Interviewer: A tyrosine on a loop stands out at this site, near methionines and a cluster of arginines. It belongs to a bacterial protein with an NADH:ubiquinone oxidoreductase intermediate-associated protein 30 domain.

The target sequence is MINITEDMRRQYKLLFDFSLPSEEKRWETMTDEVMGGVSQSQMLITSNKTAIFHGEVSLENYGGFASIRTRPQEYQLDDFAGISLRVKGDGKKYRLRLRTDDEFEGVAYQAGFTTRSEKWIIVNLPFNEFIPVFRGRVVSEAPKLEAGHIRRIGFMIADKQAGPFALEIEWVKAYTENDS

The starting minibinder, 65 residues long, is DDEYDEEPYKRFEKLLEELEKIYEEYKELLKDKSAKKLNEELKDKIDWLEEYLDLAYYALDDYLE

A model of the two together, with the target as the first chain:
Amino acid sequence: MINITEDMRRQYKLLFDFSLPSEEKRWETMTDEVMGGVSQSQMLITSNKTAIFHGEVSLENYGGFASIRTRPQEYQLDDFAGISLRVKGDGKKYRLRLRTDDEFEGVAYQAGFTTRSEKWIIVNLPFNEFIPVFRGRVVSEAPKLEAGHIRRIGFMIADKQAGPFALEIEWVKAYTENDS
Amino acid sequence: DDEYDEEPYKRFEKLLEELEKIYEEYKELLKDKSAKKLNEELKDKIDWLEEYLDLAYYALDDYLE
Repeated sequence: MINITEDMRRQYKLLFDFSLPSEEKRWETMTDEVMGGVSQSQMLITSNKTAIFHGEVSLENYGGFASIRTRPQEYQLDDFAGISLRVKGDGKKYRLRLRTDDEFEGVAYQAGFTTRSEKWIIVNLPFNEFIPVFRGRVVSEAPKLEAGHIRRIGFMIADKQAGPFALEIEWVKAYTENDS
Repeated sequence: DDEYDEEPYKRFEKLLEELEKIYEEYKELLKDKSAKKLNEELKDKIDWLEEYLDLAYYALDDYLE
């Protein structure tokens, strides 16, 4: 016999399992170090089964970003409306970045969110509010984000926010707006 | 003819333009499917350059504005 708990308002799909220490290896960091910047970042799984994206952003040598993203994988999000996050931050602004399997087009889709220092919040990022960007610029002519084509999910900090940063993530889920 | 530090962010911008050319060259090489293992490695490099160039220009545009 299977007990199915009725969803309150939305259906959710968990995207990452932070109870698994091996999850750390499925994320890759990318910072401005390659171009001579000195920003640093890591993603670590904590003993409380959360992930922490942390490091330091430096504006030296024309740098100013730190990021981390998944290896490419299938998420099967065709019928979902957005991404929901439970996070504890430092008061800084972060961006969720999405890449699709539309090869070599180069467009990423991103949505920003502001955290509260040392407080857990839930952030809902509807797919239709993600902004298409290419080479640091918004591209209004870009294709509409196709949620079923999402293959990489990542976090970024930039926007001249120098200094230490930390974003703790309890869960990342895709959500629907209804059951029909 | 190349004064190295009069506008140092222009030199950095030029390096990003050179990386963009390498990225485009790698995409052209990927169209040749005859070397499967090399093409897999090249695809990983292309994916990396694509993201890196986005983030690097993002930071540079913030700096220049």

How do they meet?

Designer: The binder's first helix touches that tyrosine, the target's Tyr62, and its second crosses the methionines and arginines. All structures and binding outcomes here are computed, not measured. Edited residues are always the binder's, and the residues they contact are the target's.

Interviewer: Take Lys27 to Trp, Asp54 to Tyr and Leu55 to Val. Lys27 has no steady partner, Asp54 pairs with Arg97, Arg99 and Arg135, and Leu55 rests on Met30, Phe65, Arg97 and Met156. What is the net effect on binding?

Designer: A predicted loss, with no reliable pose. Removing salt bridges while shrinking a hydrophobic contact may be too much at once.

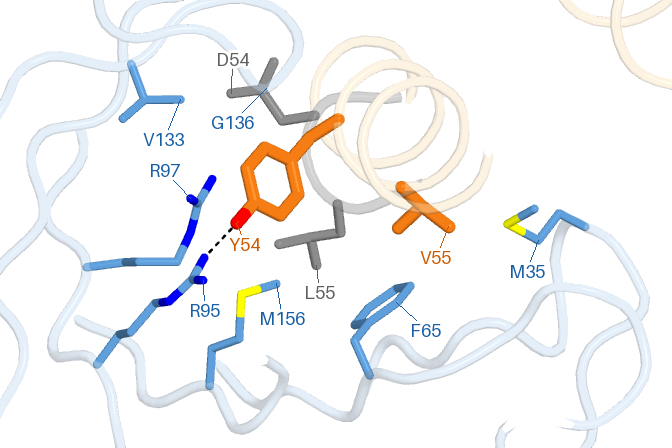
Asp54 to Tyr and Leu55 to Val near the target's Phe65, Arg97 and Met156, with old side chains gray, new ones orange and target residues blue. These views use one predicted model apiece and draw its polar contacts as dashes; the description keeps to bonds found in a majority of the models.

Interviewer: What do Phe12 to Trp and Tyr63 to His do to affinity? Both original residues touch Tyr62, and Phe12 also meets Met35.

Designer: They raise predicted affinity greatly, so this variant becomes the parent sequence. Trp12 extends to Asn61 and Gly63, while His63 hydrogen-bonds to the backbone of Tyr62 and Gly63. Together they probably grip that loop better.

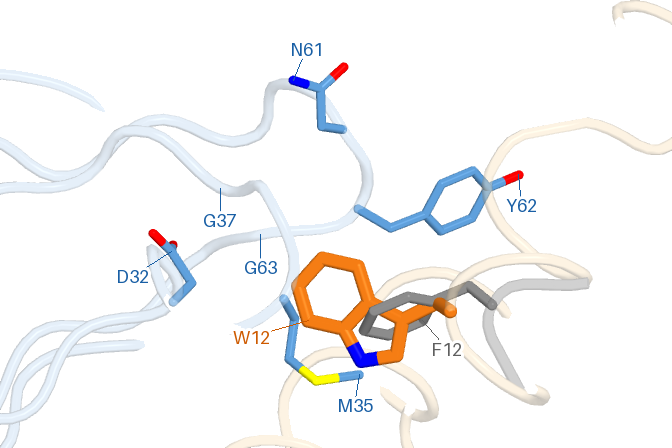
Phe12 to Trp beside the target's Met35, Asn61, Tyr62 and Gly63.

Interviewer: Is a variant with Tyr9 to Phe, Leu16 to Met and Tyr57 to Gly a poorer binder? The originals touch Tyr62, Met35 and Arg135, respectively.

Designer: Yes, poorer in the prediction. Phe9 loses its contact, Met16 shifts to Arg135, and Gly57 only grazes it. Glycine may also loosen the helix.

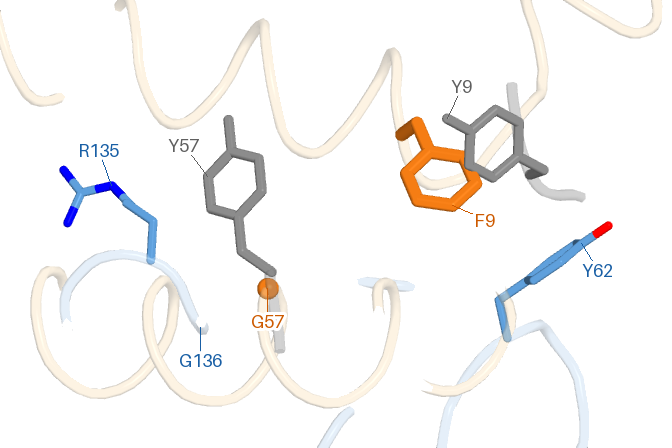
Tyr57 to Gly and Tyr9 to Phe with the target's Tyr62, Arg135 and Gly136.

Interviewer: Any benefit from Lys43 to Tyr, Tyr52 to Asp and Leu53 to Gln? Lys43 lacks a steady contact, Tyr52 covers Thr31, Val34, Met35 and Phe65, and Leu53 leans on Arg135.

Designer: None. They are a large predicted liability, leaving no dependable pose. Aspartate probably suits that greasy patch badly, since burying a charge is costly.

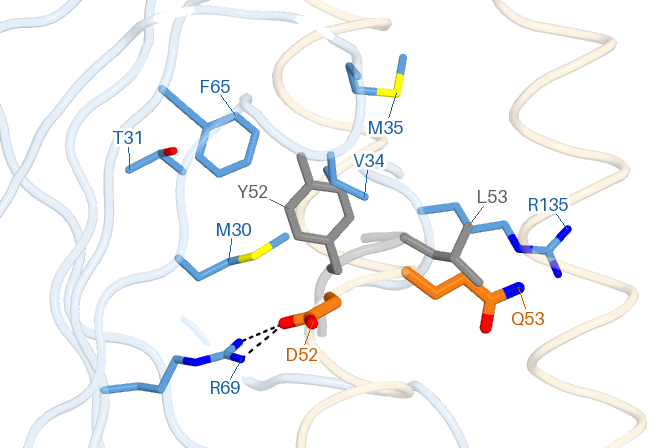
Tyr52 to Asp and Leu53 to Gln near the target's Val34, Met35, Phe65 and Arg135.

Interviewer: What is the net effect of Tyr9 to Phe, Lys27 to Arg and Leu55 to Val? Tyr9 meets Tyr62, Lys27 is free, and Leu55 sits among Met30, Phe65 and Met156.

Designer: A large computed loss. Phe9 keeps its contact and Arg27 pairs with Glu105, but Val55 misses Met30. Valine is shorter and less suited to helices, which may contribute, though the contacts hardly explain so large a drop.

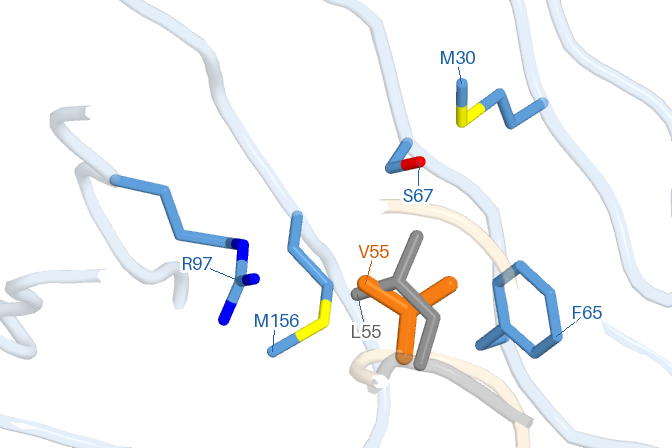
Leu55 to Val among the target's Met30, Phe65, Arg97 and Met156.

Interviewer: Glu50 pairs with Arg99, Asp54 with Arg97, and Glu51 with both. What do Glu50 to Lys, Glu51 to Leu and Asp54 to Asn do to affinity?

Designer: They reduce predicted affinity sharply, and the pose is uncertain. Removing three acids and adding a positive charge likely clashes with the arginine cluster.

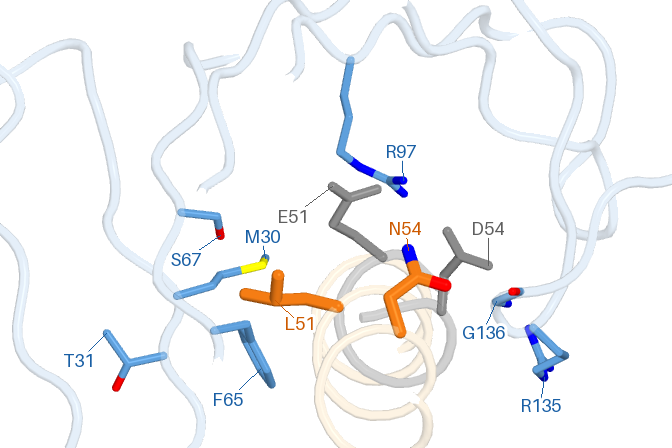
Asp54 to Asn and Glu51 to Leu, laid onto the parent's pose, near the target's Met30, Arg97 and Arg135.

Interviewer: Next are Glu51 to Asp, Leu53 to Tyr and Tyr58 to Gln. Glu51 bridges those arginines, Leu53 touches Arg135, and Tyr58 hydrogen-bonds to Arg95 and Asp159. Is this a poorer binder?

Designer: Yes, as modelled. Asp51 keeps the salt bridges and Tyr53 stays on Arg135. Gln58 bonds to Arg95 and Gln110 but loses Ala158 and Asp159, so the missing ring may be the cost.

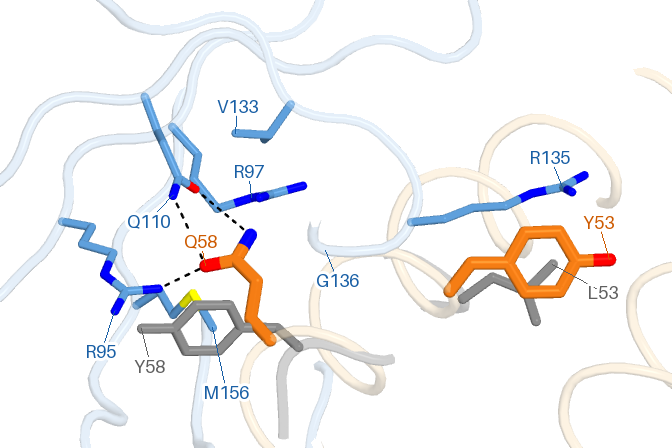
Tyr58 to Gln and Leu53 to Tyr near the target's Arg95, Gln110, Arg135 and Met156.

Interviewer: Any benefit from Leu15 to Val, Asp47 to Trp and Leu55 to Gln? Leu15 touches Met35, Asp47 pairs with Arg69 and Arg152, and Leu55 occupies its hydrophobic patch.

Designer: None, a predicted liability. Val15 loses Met35, Trp47 trades salt bridges for packing, and Gln55 bonds to Ser67 but leaves Met30 and Arg97. A polar group probably fits less well there.

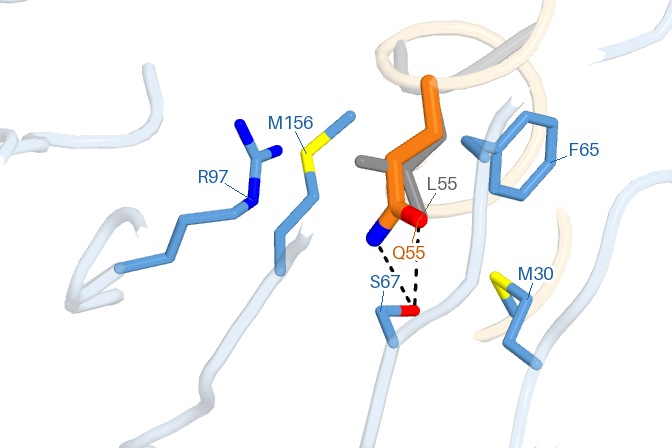
Leu55 to Gln near the target's Met30, Phe65, Ser67 and Met156.

Interviewer: What is the net effect of Tyr23 to Phe and Glu65 to Met? The originals only brush Arg135 and Lys160, respectively.

Designer: A large predicted loss, without a trustworthy pose. Such faint contacts don't explain it.

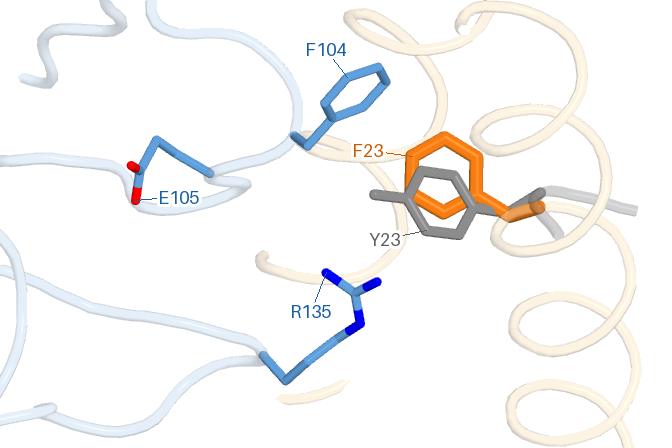
Tyr23 to Phe near the target's Phe104, Glu105 and Arg135.

Interviewer: What do Leu19 to Trp, Glu50 to Thr and Asp62 to Gln do to affinity? Leu19 skims Met35, Glu50 pairs with Arg99, and Asp62 touches Lys160 close to the like-charged Asp159.

Designer: They leave predicted affinity about where it is, and the parent sequence stays. Trp19 reaches Glu105, Thr50 bonds to Phe104's backbone, and Gln62 bonds to Asp159. Relieved repulsion may offset the lost salt bridge.

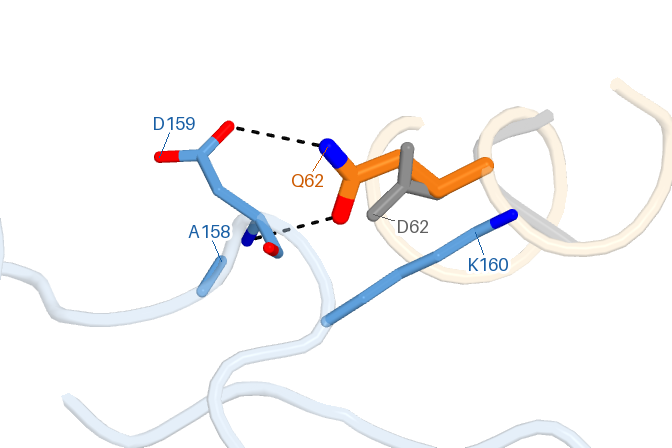
Asp62 to Gln beside the target's Ala158, Asp159 and Lys160.

Interviewer: Now Asp62 to Gln comes with Leu15 to Arg and Asp47 to Ser. Again the originals meet Lys160, Met35, and the Arg69 and Arg152 pair. Is it a poorer binder?

Designer: No, a better one by prediction, and the new parent sequence. Arg15 hydrogen-bonds to the backbone of Val34 and Met35, Ser47 bonds to both arginines, and the binder's Asp44 picks up Arg152. Gln62 presumably eases repulsion from Asp159, but no edit can take sole credit.

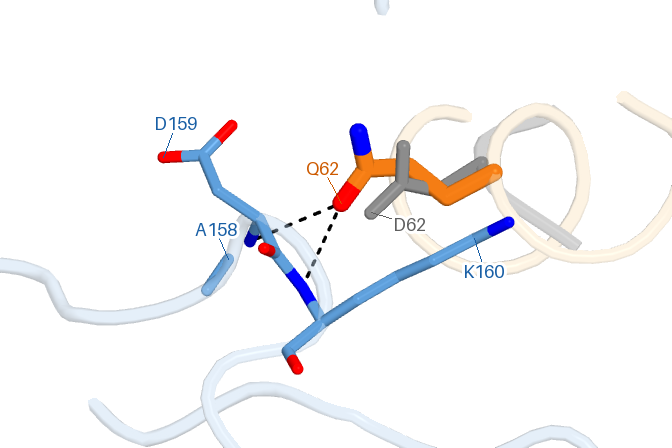
Asp62 to Gln with the target's Ala158, Asp159 and Lys160.

Interviewer: Any benefit from Tyr52 to Ile and His63 to Arg? Tyr52 spans Met30, Thr31, Val34, Met35 and Phe65, while His63 holds the Tyr62 loop.

Designer: No predicted benefit or harm, so neither is kept. Ile52 retains Met30 and Val34, and Arg63 bonds to the backbone of Leu59 and Gly63. Apparently neither position requires a ring.

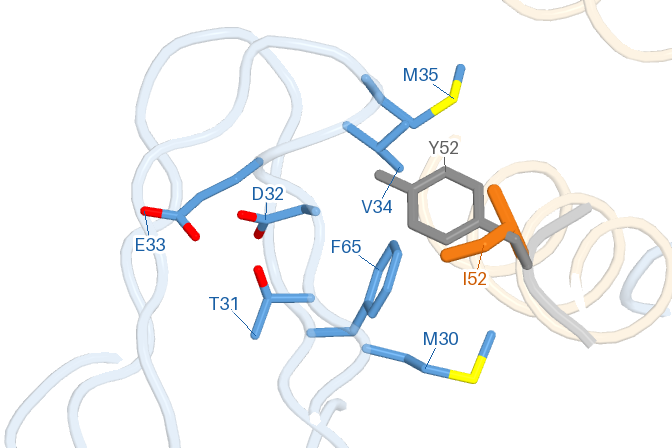
Tyr52 to Ile near the target's Met30, Val34, Met35 and Phe65.

Interviewer: What is the net effect of Trp48 to Asp, Glu51 to Tyr and Gln62 to Tyr? Trp48 lies on Met30, Glu51 pairs with Arg97 and Arg99, and Gln62 meets Asp159 and Lys160.

Designer: A large modelled loss. Tyr62 of the binder keeps similar contacts, but Asp48 leaves Met30 and, although pairing with Arg69, approaches the like-charged Glu28. Tyr51 gives up both salt bridges. Either change could hurt.

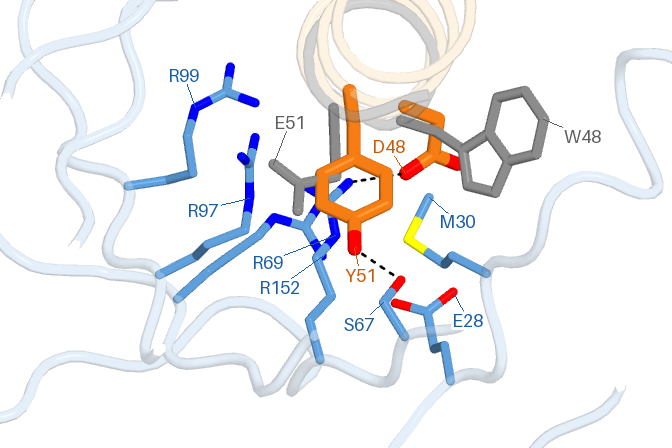
Glu51 to Tyr and Trp48 to Asp near the target's Glu28, Met30, Arg69, Arg97 and Arg99.

Interviewer: What do Pro8 to Asp and Asn39 to Lys do to affinity? Pro8 touches Asn61 and Tyr62, and Asn39 has no regular partner.

Designer: Predicted affinity hardly moves, and the parent sequence stands. Asp8 still touches Tyr62 and Lys39 stays free, suggesting tolerant positions.

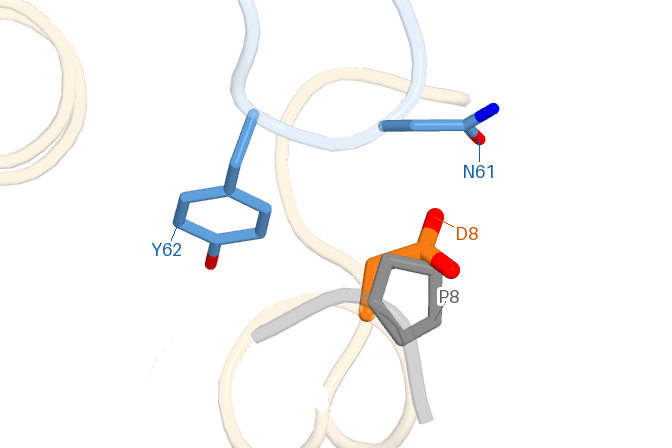
Pro8 to Asp beside the target's Asn61 and Tyr62.

Interviewer: Consider Arg15 to Lys, Asp54 to Tyr and Leu55 to Phe. Arg15 bonds to Val34 and Met35, Asp54 pairs with Arg97, and Leu55 contacts Met30, Phe65 and Met156. A poorer binder?

Designer: No, an equivalent one in the prediction, and not carried forward. Lys15 loses the hydrogen bonds, but Tyr54 spreads over Val133 to Gly136 and bonds to Gln110, while Phe55 keeps leucine's contacts. Added packing may compensate for lost polar interactions.

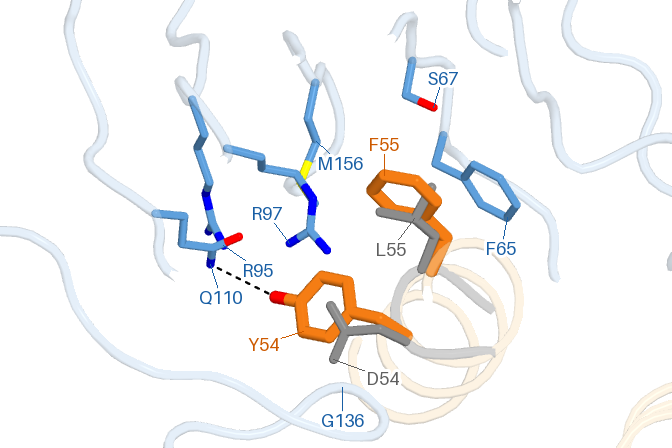
Asp54 to Tyr and Leu55 to Phe near the target's Phe65, Arg97, Gln110 and Met156.

Interviewer: Any benefit from Tyr9 to Ile, Glu20 to Leu and Asp54 to Trp? Tyr9 touches Tyr62, Glu20 pairs with Arg135, and Asp54 with Arg97.

Designer: None, a severe predicted liability. Ile9 keeps its contact, Leu20 merely rests on Arg135, and Trp54 packs broadly without tyrosine's hydrogen bonds. Losing both salt bridges may outweigh that packing.

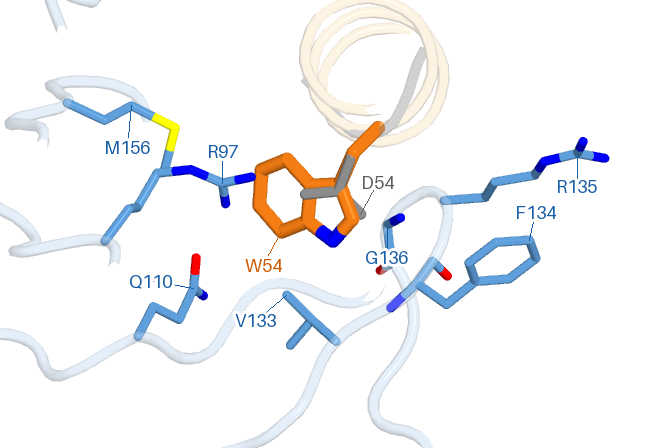
Asp54 to Trp among the target's Arg97, Gln110, Phe134 and Arg135.

Interviewer: What is the net effect of Glu51 to Phe, Asp54 to Ala and Tyr57 to Asp? Both acids engage Arg97, Glu51 also holds Arg99, and Tyr57 lies against Arg135.

Designer: A large predicted loss, with no credible pose. Removing both acids probably leaves Arg97 without a countercharge.

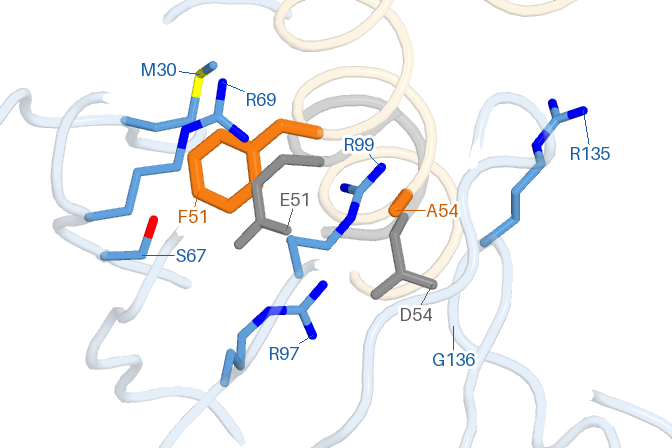
Glu51 to Phe and Asp54 to Ala near the target's Arg69, Arg97, Arg99 and Arg135.

Interviewer: What do Tyr9 to Lys, Tyr52 to Met and Asp54 to Ala do to affinity? The originals meet Tyr62, the patch around Val34, and Arg97, respectively.

Designer: They raise predicted affinity, giving a new parent sequence. Lys9 stays on Tyr62, Ala54 touches Arg135, and Met52 covers Met30, Val34, Met35 and Phe65. The binder's Trp12 also reaches Phe65. Flexible methionine may let this patch pack better, and Asp54 seems dispensable here, where Glu51 remains.

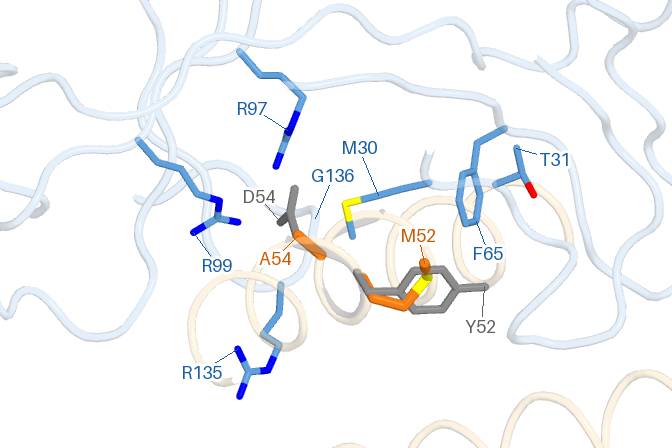
Tyr52 to Met and Asp54 to Ala near the target's Met30, Phe65, Arg97 and Arg135.

Interviewer: Which design is best overall?

Designer: That one, with a confidently modelled interface and far better predicted binding than the start. It carries Lys9, Trp12, Arg15, Ser47, Met52, Ala54, Gln62 and His63.

Its sequence is DDEYDEEPKKRWEKRLEELEKIYEEYKELLKDKSAKKLNEELKDKISWLEEMLALAYYALDQHLE

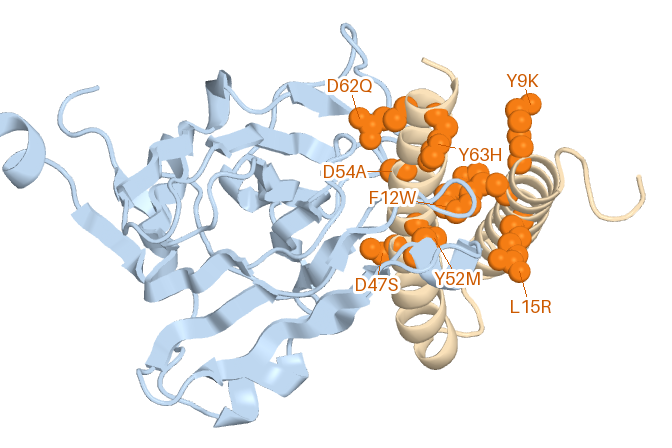
The whole final complex, with the target pale blue, the binder pale orange and side chains that differ from the start as orange spheres.

Interviewer: What does this target want from a binder?

Designer: Edits came in groups, so individual preferences are inferences. The predictions favor hydrophobic cover for the target's Met30, Val34, Met35 and Phe65, supplied by the binder's Trp12, Trp48, Met52 and Leu55. They favor hydrogen bonds to the Tyr62 loop from histidine or arginine at binder position 63, and Tyr58 reaching the target's Arg95 and Asp159.

The target's arginines call for well-placed acids, especially the binder's Glu51, since every variant replacing it fares worse, and probably Glu20. Elsewhere, neutral residues serve: serine at binder position 47, alanine at 54 and glutamine at 62. The predictions argue against aspartate at 48 or 52, valine or glutamine at 55, losing the ring at 57 or 58, and stripping away the acids that face the target's Arg97 and Arg99.